# Nanobody designs against the pyocin activator protein PrtN

The target is the pyocin activator protein PrtN from Acinetobacter.

Target sequence: MLTDLTTSDYLFLKYRSVHIKLEDVVKEYYPNLNKENMLTRARQQRFPFTCFRIDESQKGAFFVNLHELAEVIDDIYRIQYSIFQNKVQKAIKAS

Starting nanobody (VHH), numbered sequentially along the chain: QVQLVESGGGSVQAGGSLRLSCAASGTLDNLLMMGWFRQAPGKEREGVAALSSSGSYTYYADSVKGRFTVSLDNAKNTVYLQMNSLKPEDTALYYCAAYLRVRLPGGGVKTIDYWGQGTQVTVSA

The two are predicted to dock like this:
């Protein structure tokens, strides 16, 4: 039997946590964003995912929920796919 | 509400260059992607170029790879499309689009797309 892994399953294998430090997300998915601008964007809620602190102090790390991050990644894939790569589906239906 | 305004279109001879701009008049909170589309008369609208909200990941249609470059100026909330080595087949109305992830009051999420009015690019032989 084949095991179908979702995006959140892969993220859990990578991060081993349901709540991931924003720094780790940004290091991978926003490689040109420096730490100061990352923190500013997080405070202003300018990411497509929720950034939250468990400790309300300004020194507390921001976190991102694994499942919401997975949804954002899947949404980006679907948008990119719809823009550029419909051709395989059209070819299958025509055949 | 977000409004997108394209500029930089015009007429140019084959082999020439143009730079399109897409300025956002509102905030691009929760931005997932921005993209450029084009539609020639009698043809379907097609995707040309796109970039992630960070501007770090770019995507291109095969027909424009190596000739077009998309970029983001975060300070000006503006996306550019640099078009080099233009061909008559690039003649089209070019549109900018932005895709945002919006949270609904009931706890769900929705992708909303905003579109500009378009800017004409004409490439003569």
């Amino acid at each position: 039997m084949l095991t179908d892994l979702t995006t959140s399953d892969y993220l859990f294998l990578k991060y081993r946590s349901v709540h991931i430090k924003l720094e780790d997300v940004v290091k991978e998915y926003y490689p040109n964003l420096n730490k100061e601008n990352m923190l500013t964007r997080a405070r202003q809620q300018r990411f497509p995912f929720t950034c939250f602190r468990i400790d309300e102090s300004q020194k507390g790390a921001f976190f991102v929920n694994l499942h919401e991050l997975a949804e954002v990644i899947d949404d980006i894939y679907r948008i990119q796919y719809s823009i550029f790569q419909n051709k395989v589906q059209k070819a299958i239906k025509a055949s | 509400q977000v409004q997108l305004v394209e500029s930089g279109g015009g007429s140019v001879q084959a082999g020439g260059s143009l730079r399109l701009s897409c300025a956002a008049s509102g905030t691009l909170d929760n931005l997932l992607m921005m993209g450029w589309f084009r539609q020639a008369p009698g043809k379907e609208r097609e995707g040309v170029a796109a970039l992630s909200s960070s501007g770090s990941y770019t995507y291109y249609a095969d027909s424009v790879k190596g000739r077009f470059t998309v970029s983001l100026d975060n300070a000006k909330n503006t996306v550019y499309l640099q078009m080099n080595s233009l061909k008559p087949e690039d003649t089209a109305l070019y549109y900018c689009a932005a895709y945002l992830r919006v949270r609904l009051p009931g706890g769900g999420v929705k992708t909303i797309d905003y579109w500009g009015q378009g800017t004409q690019v004409t490439v003569s032989a």

Every structure and binding outcome described here is a computational prediction, not a measurement.

## 1. D29I

The CDR1 edit D29I gives a better predicted binder than the starting design. The aspartate only grazes target Q45 and R46, whereas isoleucine packs against Q45, plausibly using the nonpolar stretch of its side chain. New hydrogen bonds join the binder N30 and target Q45 backbones, binder S53 and target R41, and binder S56 and the target Y29 backbone. These gains appear to outweigh some lost packing by binder L32, M33 and R101. This design becomes the reference.

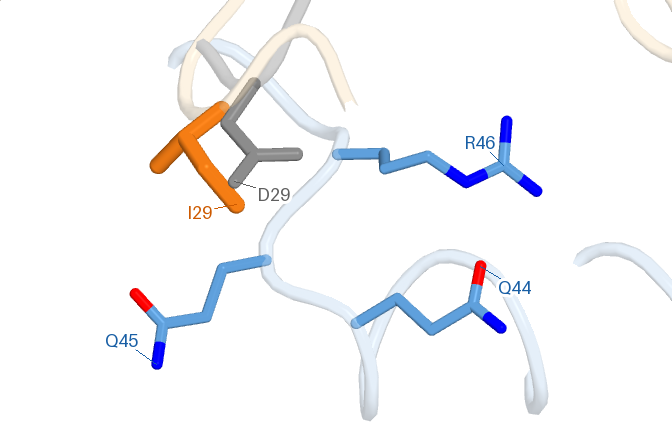
D29I beside target Q44, Q45 and R46, with the old side chain gray, the new one orange and target residues blue, as in all close-ups. These views use one predicted model apiece and draw its polar contacts as dashes; the text follows the consensus of the predictions, so the two can differ.

## 2. N30D and R103K

With N30D in CDR1 and R103K in CDR3, the design scores far below the reference. Binder residue 30 loses its backbone hydrogen bond with target Q45. Lysine at 103 keeps the arginine's hydrogen bond to target T50 and salt bridge with E68, but no longer packs on T50. Other contacts are rearranged, including the loss of binder T27 against target R46. Both edits are chemically modest, and their effects cannot be separated. Neither is kept.

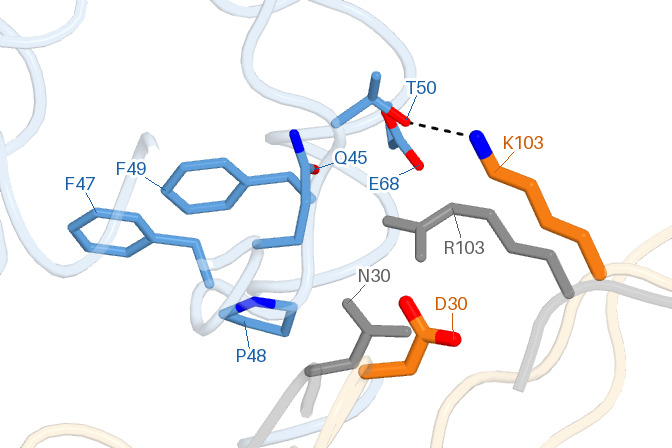
R103K and N30D, with target Q45, F47, P48, F49, T50 and E68.

## 3. N30I

N30I alone is expected to make a much weaker binder, and is dropped. The reference has a backbone hydrogen bond from this CDR1 position to target Q45, while the isoleucine design cannot be placed on the target with confidence. Any residue offers backbone atoms, so asparagine may matter indirectly, by favoring a loop shape that presents them.

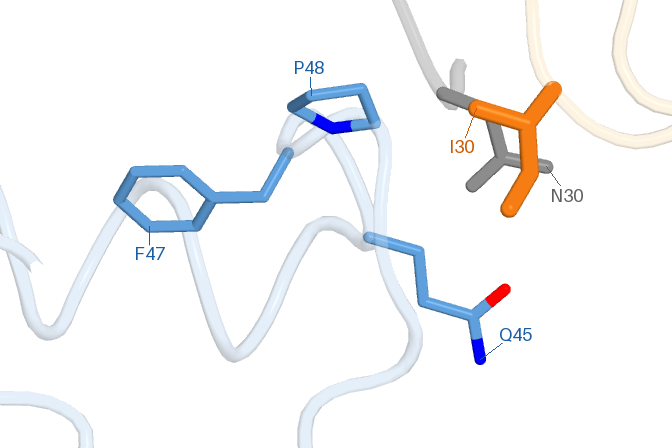
N30I near target Q45, F47 and P48.

## 4. S54G

The modelled interface improves with S54G in CDR2. Serine hydrogen-bonds to the target Y29 backbone and packs on Y30, whereas glycine only brushes target Y29, Y30 and P31. Binder S53 also loses its hydrogen bond to target R41. The contacts therefore do not explain the gain, though glycine may let the CDR2 turn adopt a less strained shape. The reference now carries D29I and S54G.

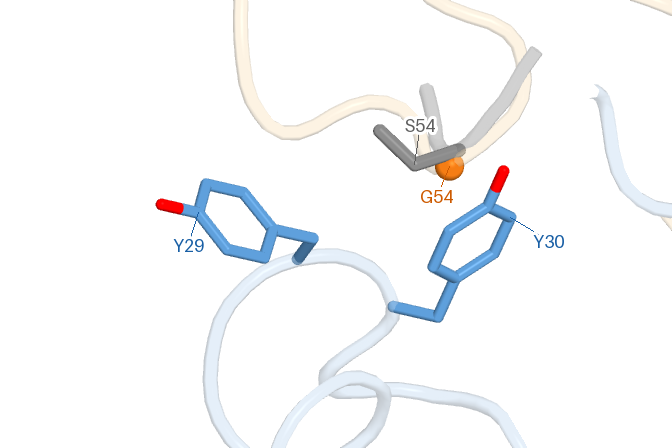
S54G next to target Y29 and Y30.

## 5. L31M and S52I

Combining L31M in CDR1 with S52I in CDR2 yields a far poorer predicted binder. Binder residue 31 stays marginal to the interface. Isoleucine at 52 packs on target I76 and Q80, where serine scarcely reaches I76, but the nanobody shifts. Binder M33 loses target I76, T27 loses target R46, and S56 loses its hydrogen bond to the target Y29 backbone. The added bulk may displace its neighbors, although neither edit is tested alone. The reference stands.

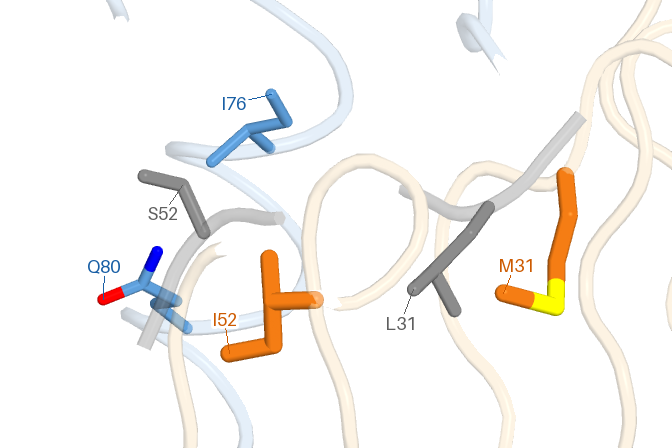
L31M and S52I, with target I76 and Q80.

## 6. L28K

L28K in CDR1 scores far below the reference and is discarded. Leucine makes only a glancing contact with target R46, yet with lysine no reliable binding pose emerges. A positive charge near that arginine could be repulsive, or leucine may support the loop's own structure.

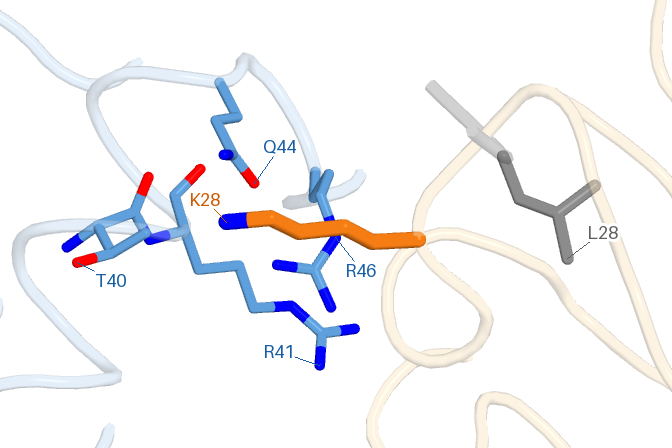
L28K laid onto the earlier design's pose, near target T40, R41, Q44 and R46.

## 7. R101N

The modelled interface deteriorates sharply with R101N in CDR3. In the reference, arginine forms salt bridges with target E68, E71 and D75, hydrogen-bonds to the P48 backbone and packs on V72. Asparagine is shorter and neutral, so it probably can neither span this acidic patch nor offset its charge. The pose becomes uncertain, and R101 stays.

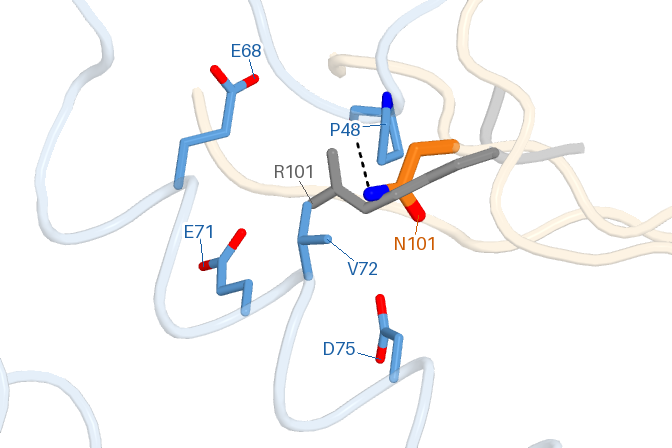
R101N among target P48, E68, E71, V72 and D75.

## 8. R101Y

R101Y is also expected to be a much weaker binder than the reference. Tyrosine offers length and a hydrogen-bonding group, but cannot make salt bridges with target E68, E71 and D75. Again no dependable pose is found, which suggests that size and polarity cannot replace the positive charge. The edit is set aside.

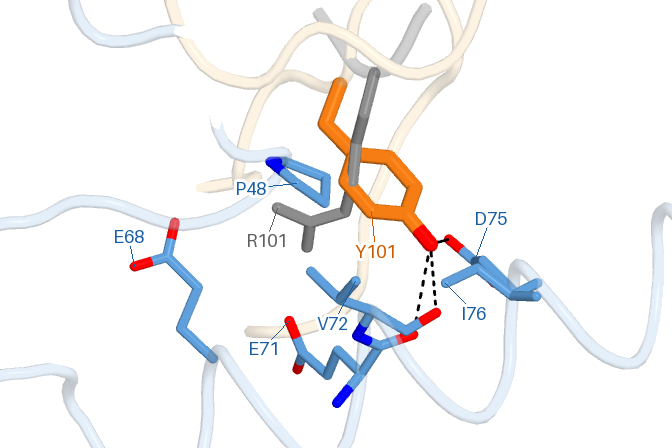
R101Y with target P48, E68, E71, V72, D75 and I76.

## 9. Y57P

The CDR2 edit Y57P produces a far poorer predicted binder. The tyrosine ring packs on target Y29 and I76, whereas proline holds no consistent contact. The pose moves, costing binder M33 its packing on target I76, framework F37 its packing on target I83, and S53 its hydrogen bond to target Y30. Both the missing ring and proline's restricted backbone may contribute. Y57 is retained.

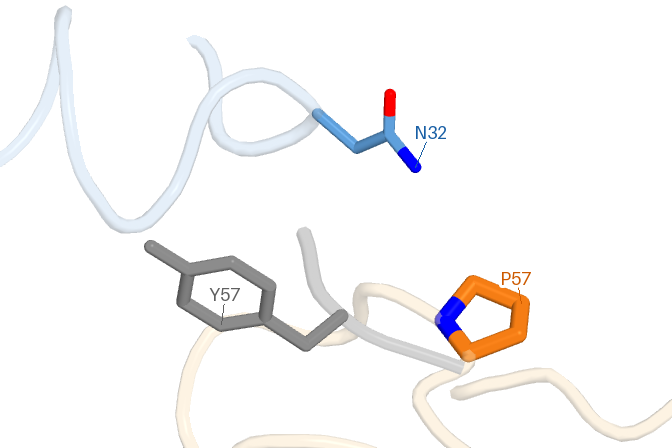
Y57P near target N32, with the old binder laid onto the new pose.

## 10. G54T

With G54T, the design scores below the reference. Threonine packs on target Y30, which glycine only skims, so the added contact brings no net benefit. Serine also packs there and also fares worse than glycine, suggesting that backbone freedom matters more at this point in CDR2 than side-chain contact. Glycine stays.

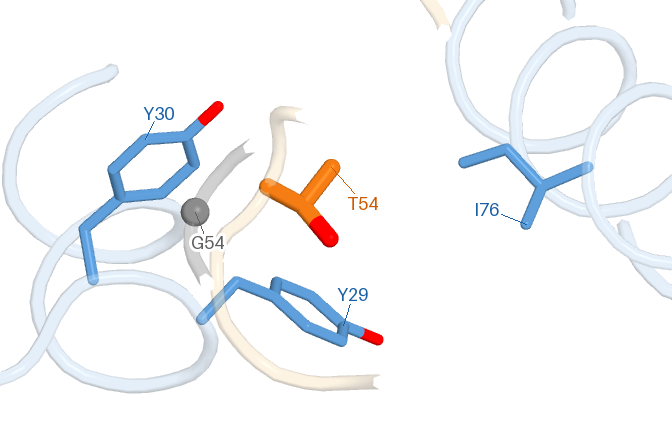
G54T beside target Y29, Y30 and I76.

## 11. Y59M

Y59M in CDR2 is expected to give a weaker binder. Tyrosine lies across target I76, Q80 and F84, on successive turns of a helix, while methionine reaches only Q80 and F84. New packing of binder M33 on target Q80 and binder R101 on target E68 does not compensate. A broad, rigid ring seems to cover this surface better than a flexible chain, and the edit is not kept.

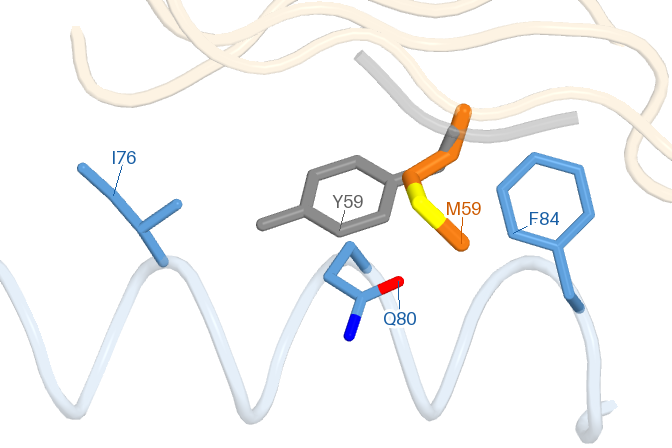
Y59M against target I76, Q80 and F84.

## 12. Y59W and Y99L

The modelled interface deteriorates when Y59W in CDR2 is paired with Y99L in CDR3. Tryptophan keeps the packing on target I76, Q80 and F84 and adds a hydrogen bond to Q80, and binder R103 gains a salt bridge with target E71. Leucine at 99, however, keeps only target I79 and loses I83. That loss is a plausible cause, but a cost from the larger ring at 59 cannot be excluded. Both tyrosines remain.

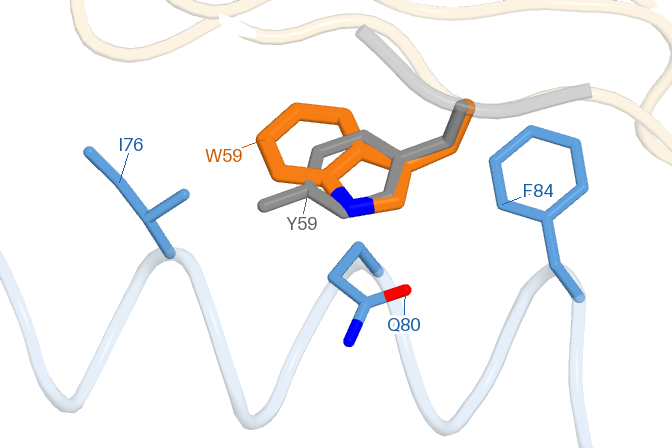
Y59W with target I76, Q80 and F84.

## 13. S56G and Y57D

Together, the CDR2 edits S56G and Y57D make a poorer predicted binder. In the reference, S56 hydrogen-bonds to the backbone of target E28 and Y29 and packs on Y29, while Y57 packs on target Y29 and I76. Neither replacement keeps a stable contact. Binder S53 regains its hydrogen bond to target R41, but this apparently cannot make up for the uncovered patch. The pair is dropped.

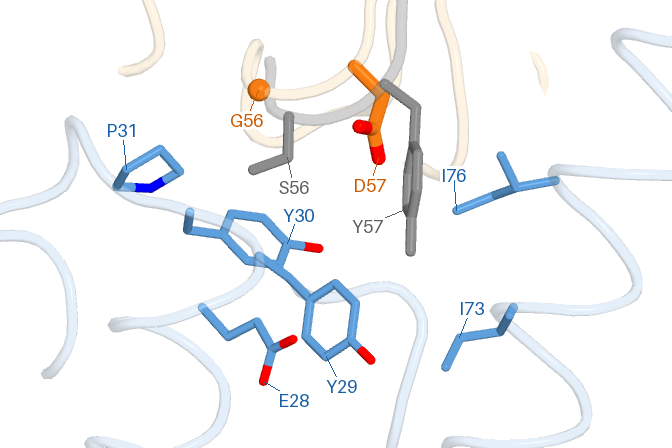
S56G and Y57D, with target E28, Y29, Y30, P31, I73 and I76.

## 14. G54I and Y99F

The design carrying G54I and Y99F scores below the reference. Phenylalanine preserves the tyrosine's packing on target I79 and I83. Isoleucine packs on target Y29, Y30 and I76, and binder G55 gains a backbone hydrogen bond with target Y29. Meanwhile CDR1 loses the N30 hydrogen bond to target Q45, L32 packing on target P48 and M33 packing on target I76. Bulk at 54 may disturb the fit, in keeping with serine and threonine, though a role for Y99F remains possible. Neither edit is carried forward.

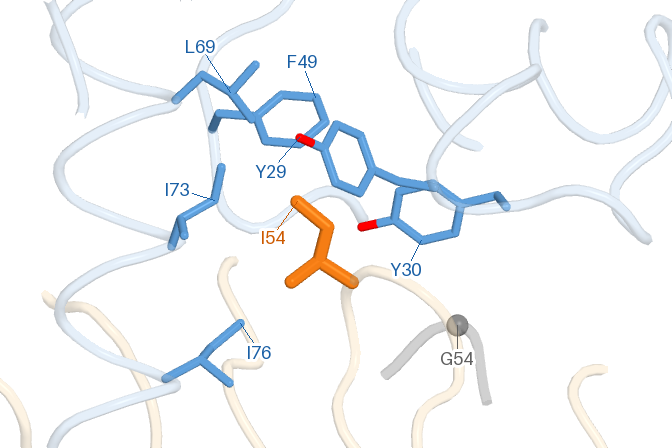
G54I with target Y29, Y30, F49, L69, I73 and I76, the old binder laid onto the new pose.

## 15. Y99H

Y99H in CDR3 is expected to be a weaker binder. Tyrosine packs on target I79 and I83, whereas histidine loses I79 and only grazes I83. Binder framework residue A61 also loses its packing on target F84. The smaller, more polar ring seems a poor match for these exposed isoleucines, so Y99 stays.

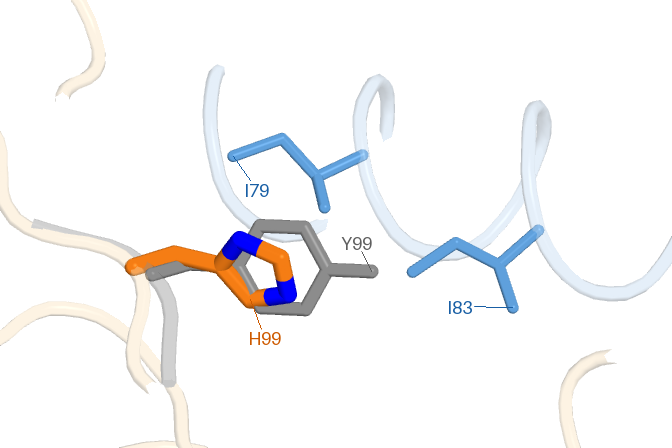
Y99H facing target I79 and I83.

## 16. M33L and R101H

With M33L in CDR1 and R101H in CDR3, the modelled interface deteriorates severely. In the reference, M33 packs on target I76 and I79, and R101 engages the acidic patch. The edited design has no credible pose. Histidine is short and mostly neutral, so the result agrees with the other replacements of R101 and says little about leucine at 33. Both edits are discarded.

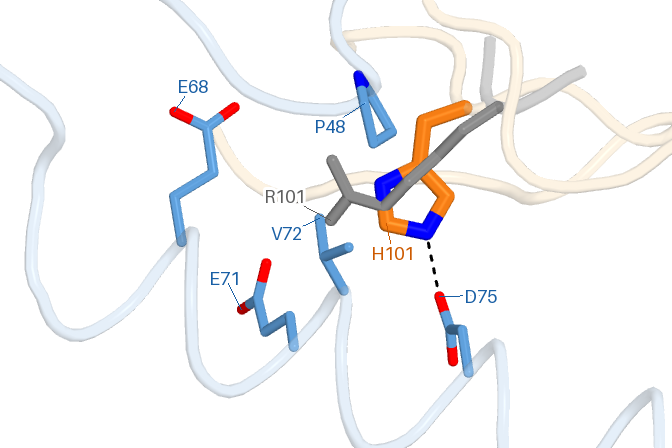
R101H among target P48, E68, E71, V72 and D75.

## 17. L31E and R103E

L31E in CDR1 together with R103E in CDR3 scores far below the reference. L31 lightly touches target R46, F47 and P48, while R103 hydrogen-bonds to target T50 and forms a salt bridge with E68. With the glutamates, the model cannot settle on a pose. Repulsion between binder E103 and the acidic patch is a likely factor, although L31E may contribute too. The reference is unchanged.

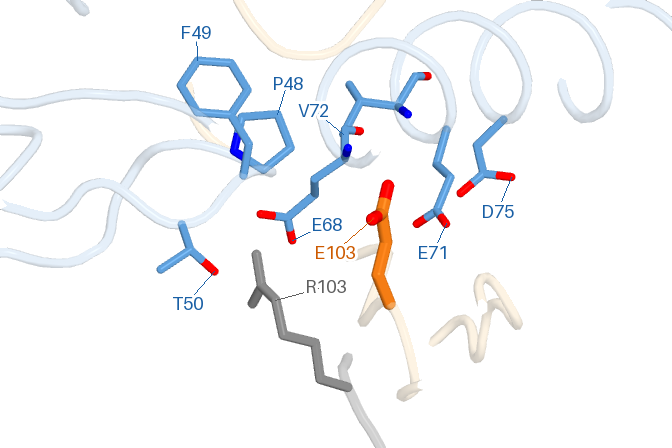
R103E laid onto the earlier design's pose, with target P48, F49, T50, E68, E71, V72 and D75.

## 18. S56V and T111V

S56V in CDR2 and T111V in CDR3 together give a better predicted binder. Valine at 56 gives up the serine's hydrogen bonds to the backbone of target E28 and Y29, but keeps the packing on Y29 and extends it to P31. Valine at 111 packs on target I79, which threonine barely reaches. Each edit puts nonpolar surface against a nonpolar partner, which may explain the gain, though their shares are unknown. Both are kept.

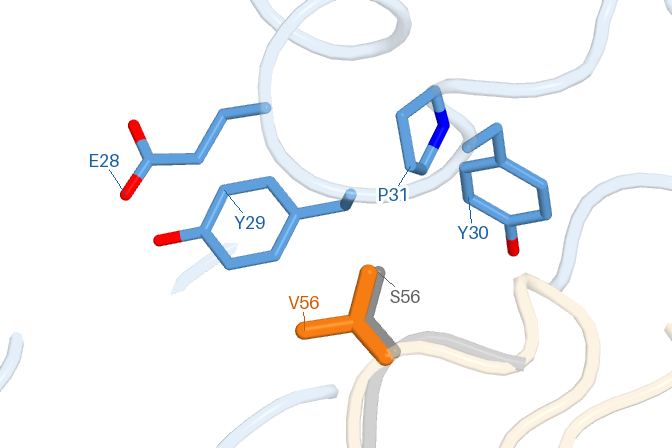
S56V beside target E28, Y29, Y30 and P31.

## The final design and what PrtN favors

The best design carries D29I, S54G, S56V and T111V. It scores far above the starting nanobody, and its interface is predicted with confidence.

Final sequence: QVQLVESGGGSVQAGGSLRLSCAASGTLINLLMMGWFRQAPGKEREGVAALSSGGVYTYYADSVKGRFTVSLDNAKNTVYLQMNSLKPEDTALYYCAAYLRVRLPGGGVKVIDYWGQGTQVTVSA

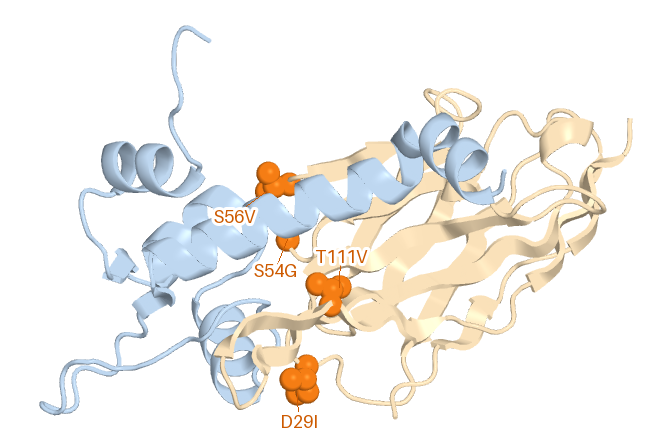
The whole final complex, with the target pale blue, the binder pale orange and side chains that differ from the start as orange spheres.

The predictions favor a long, positively charged side chain against the acidic patch of target E68, E71 and D75. Binder R101 fills this role, supported by R103, and every design that replaces either arginine scores far lower.

Along the helical face of target I76, I79, Q80, I83 and F84, the models favor aromatic and other nonpolar side chains. Binder Y57, Y59 and Y99 provide broad cover, joined by L32, M33, V111 and framework F37. Around target Y29, Y30 and P31, the preferred CDR2 combines glycine at 54 with packing from V56 and Y57. At the target Q45 loop, the preferred CDR1 has isoleucine at 29 and keeps N30 with its backbone hydrogen bond.

The predictions argue against removing positive charge opposite the acidic patch, trading the interface tyrosines for smaller side chains, putting lysine at binder position 28, or adding a side chain at 54. Extra contacts alone are a poor guide, since several designs gain them and are still expected to bind more weakly.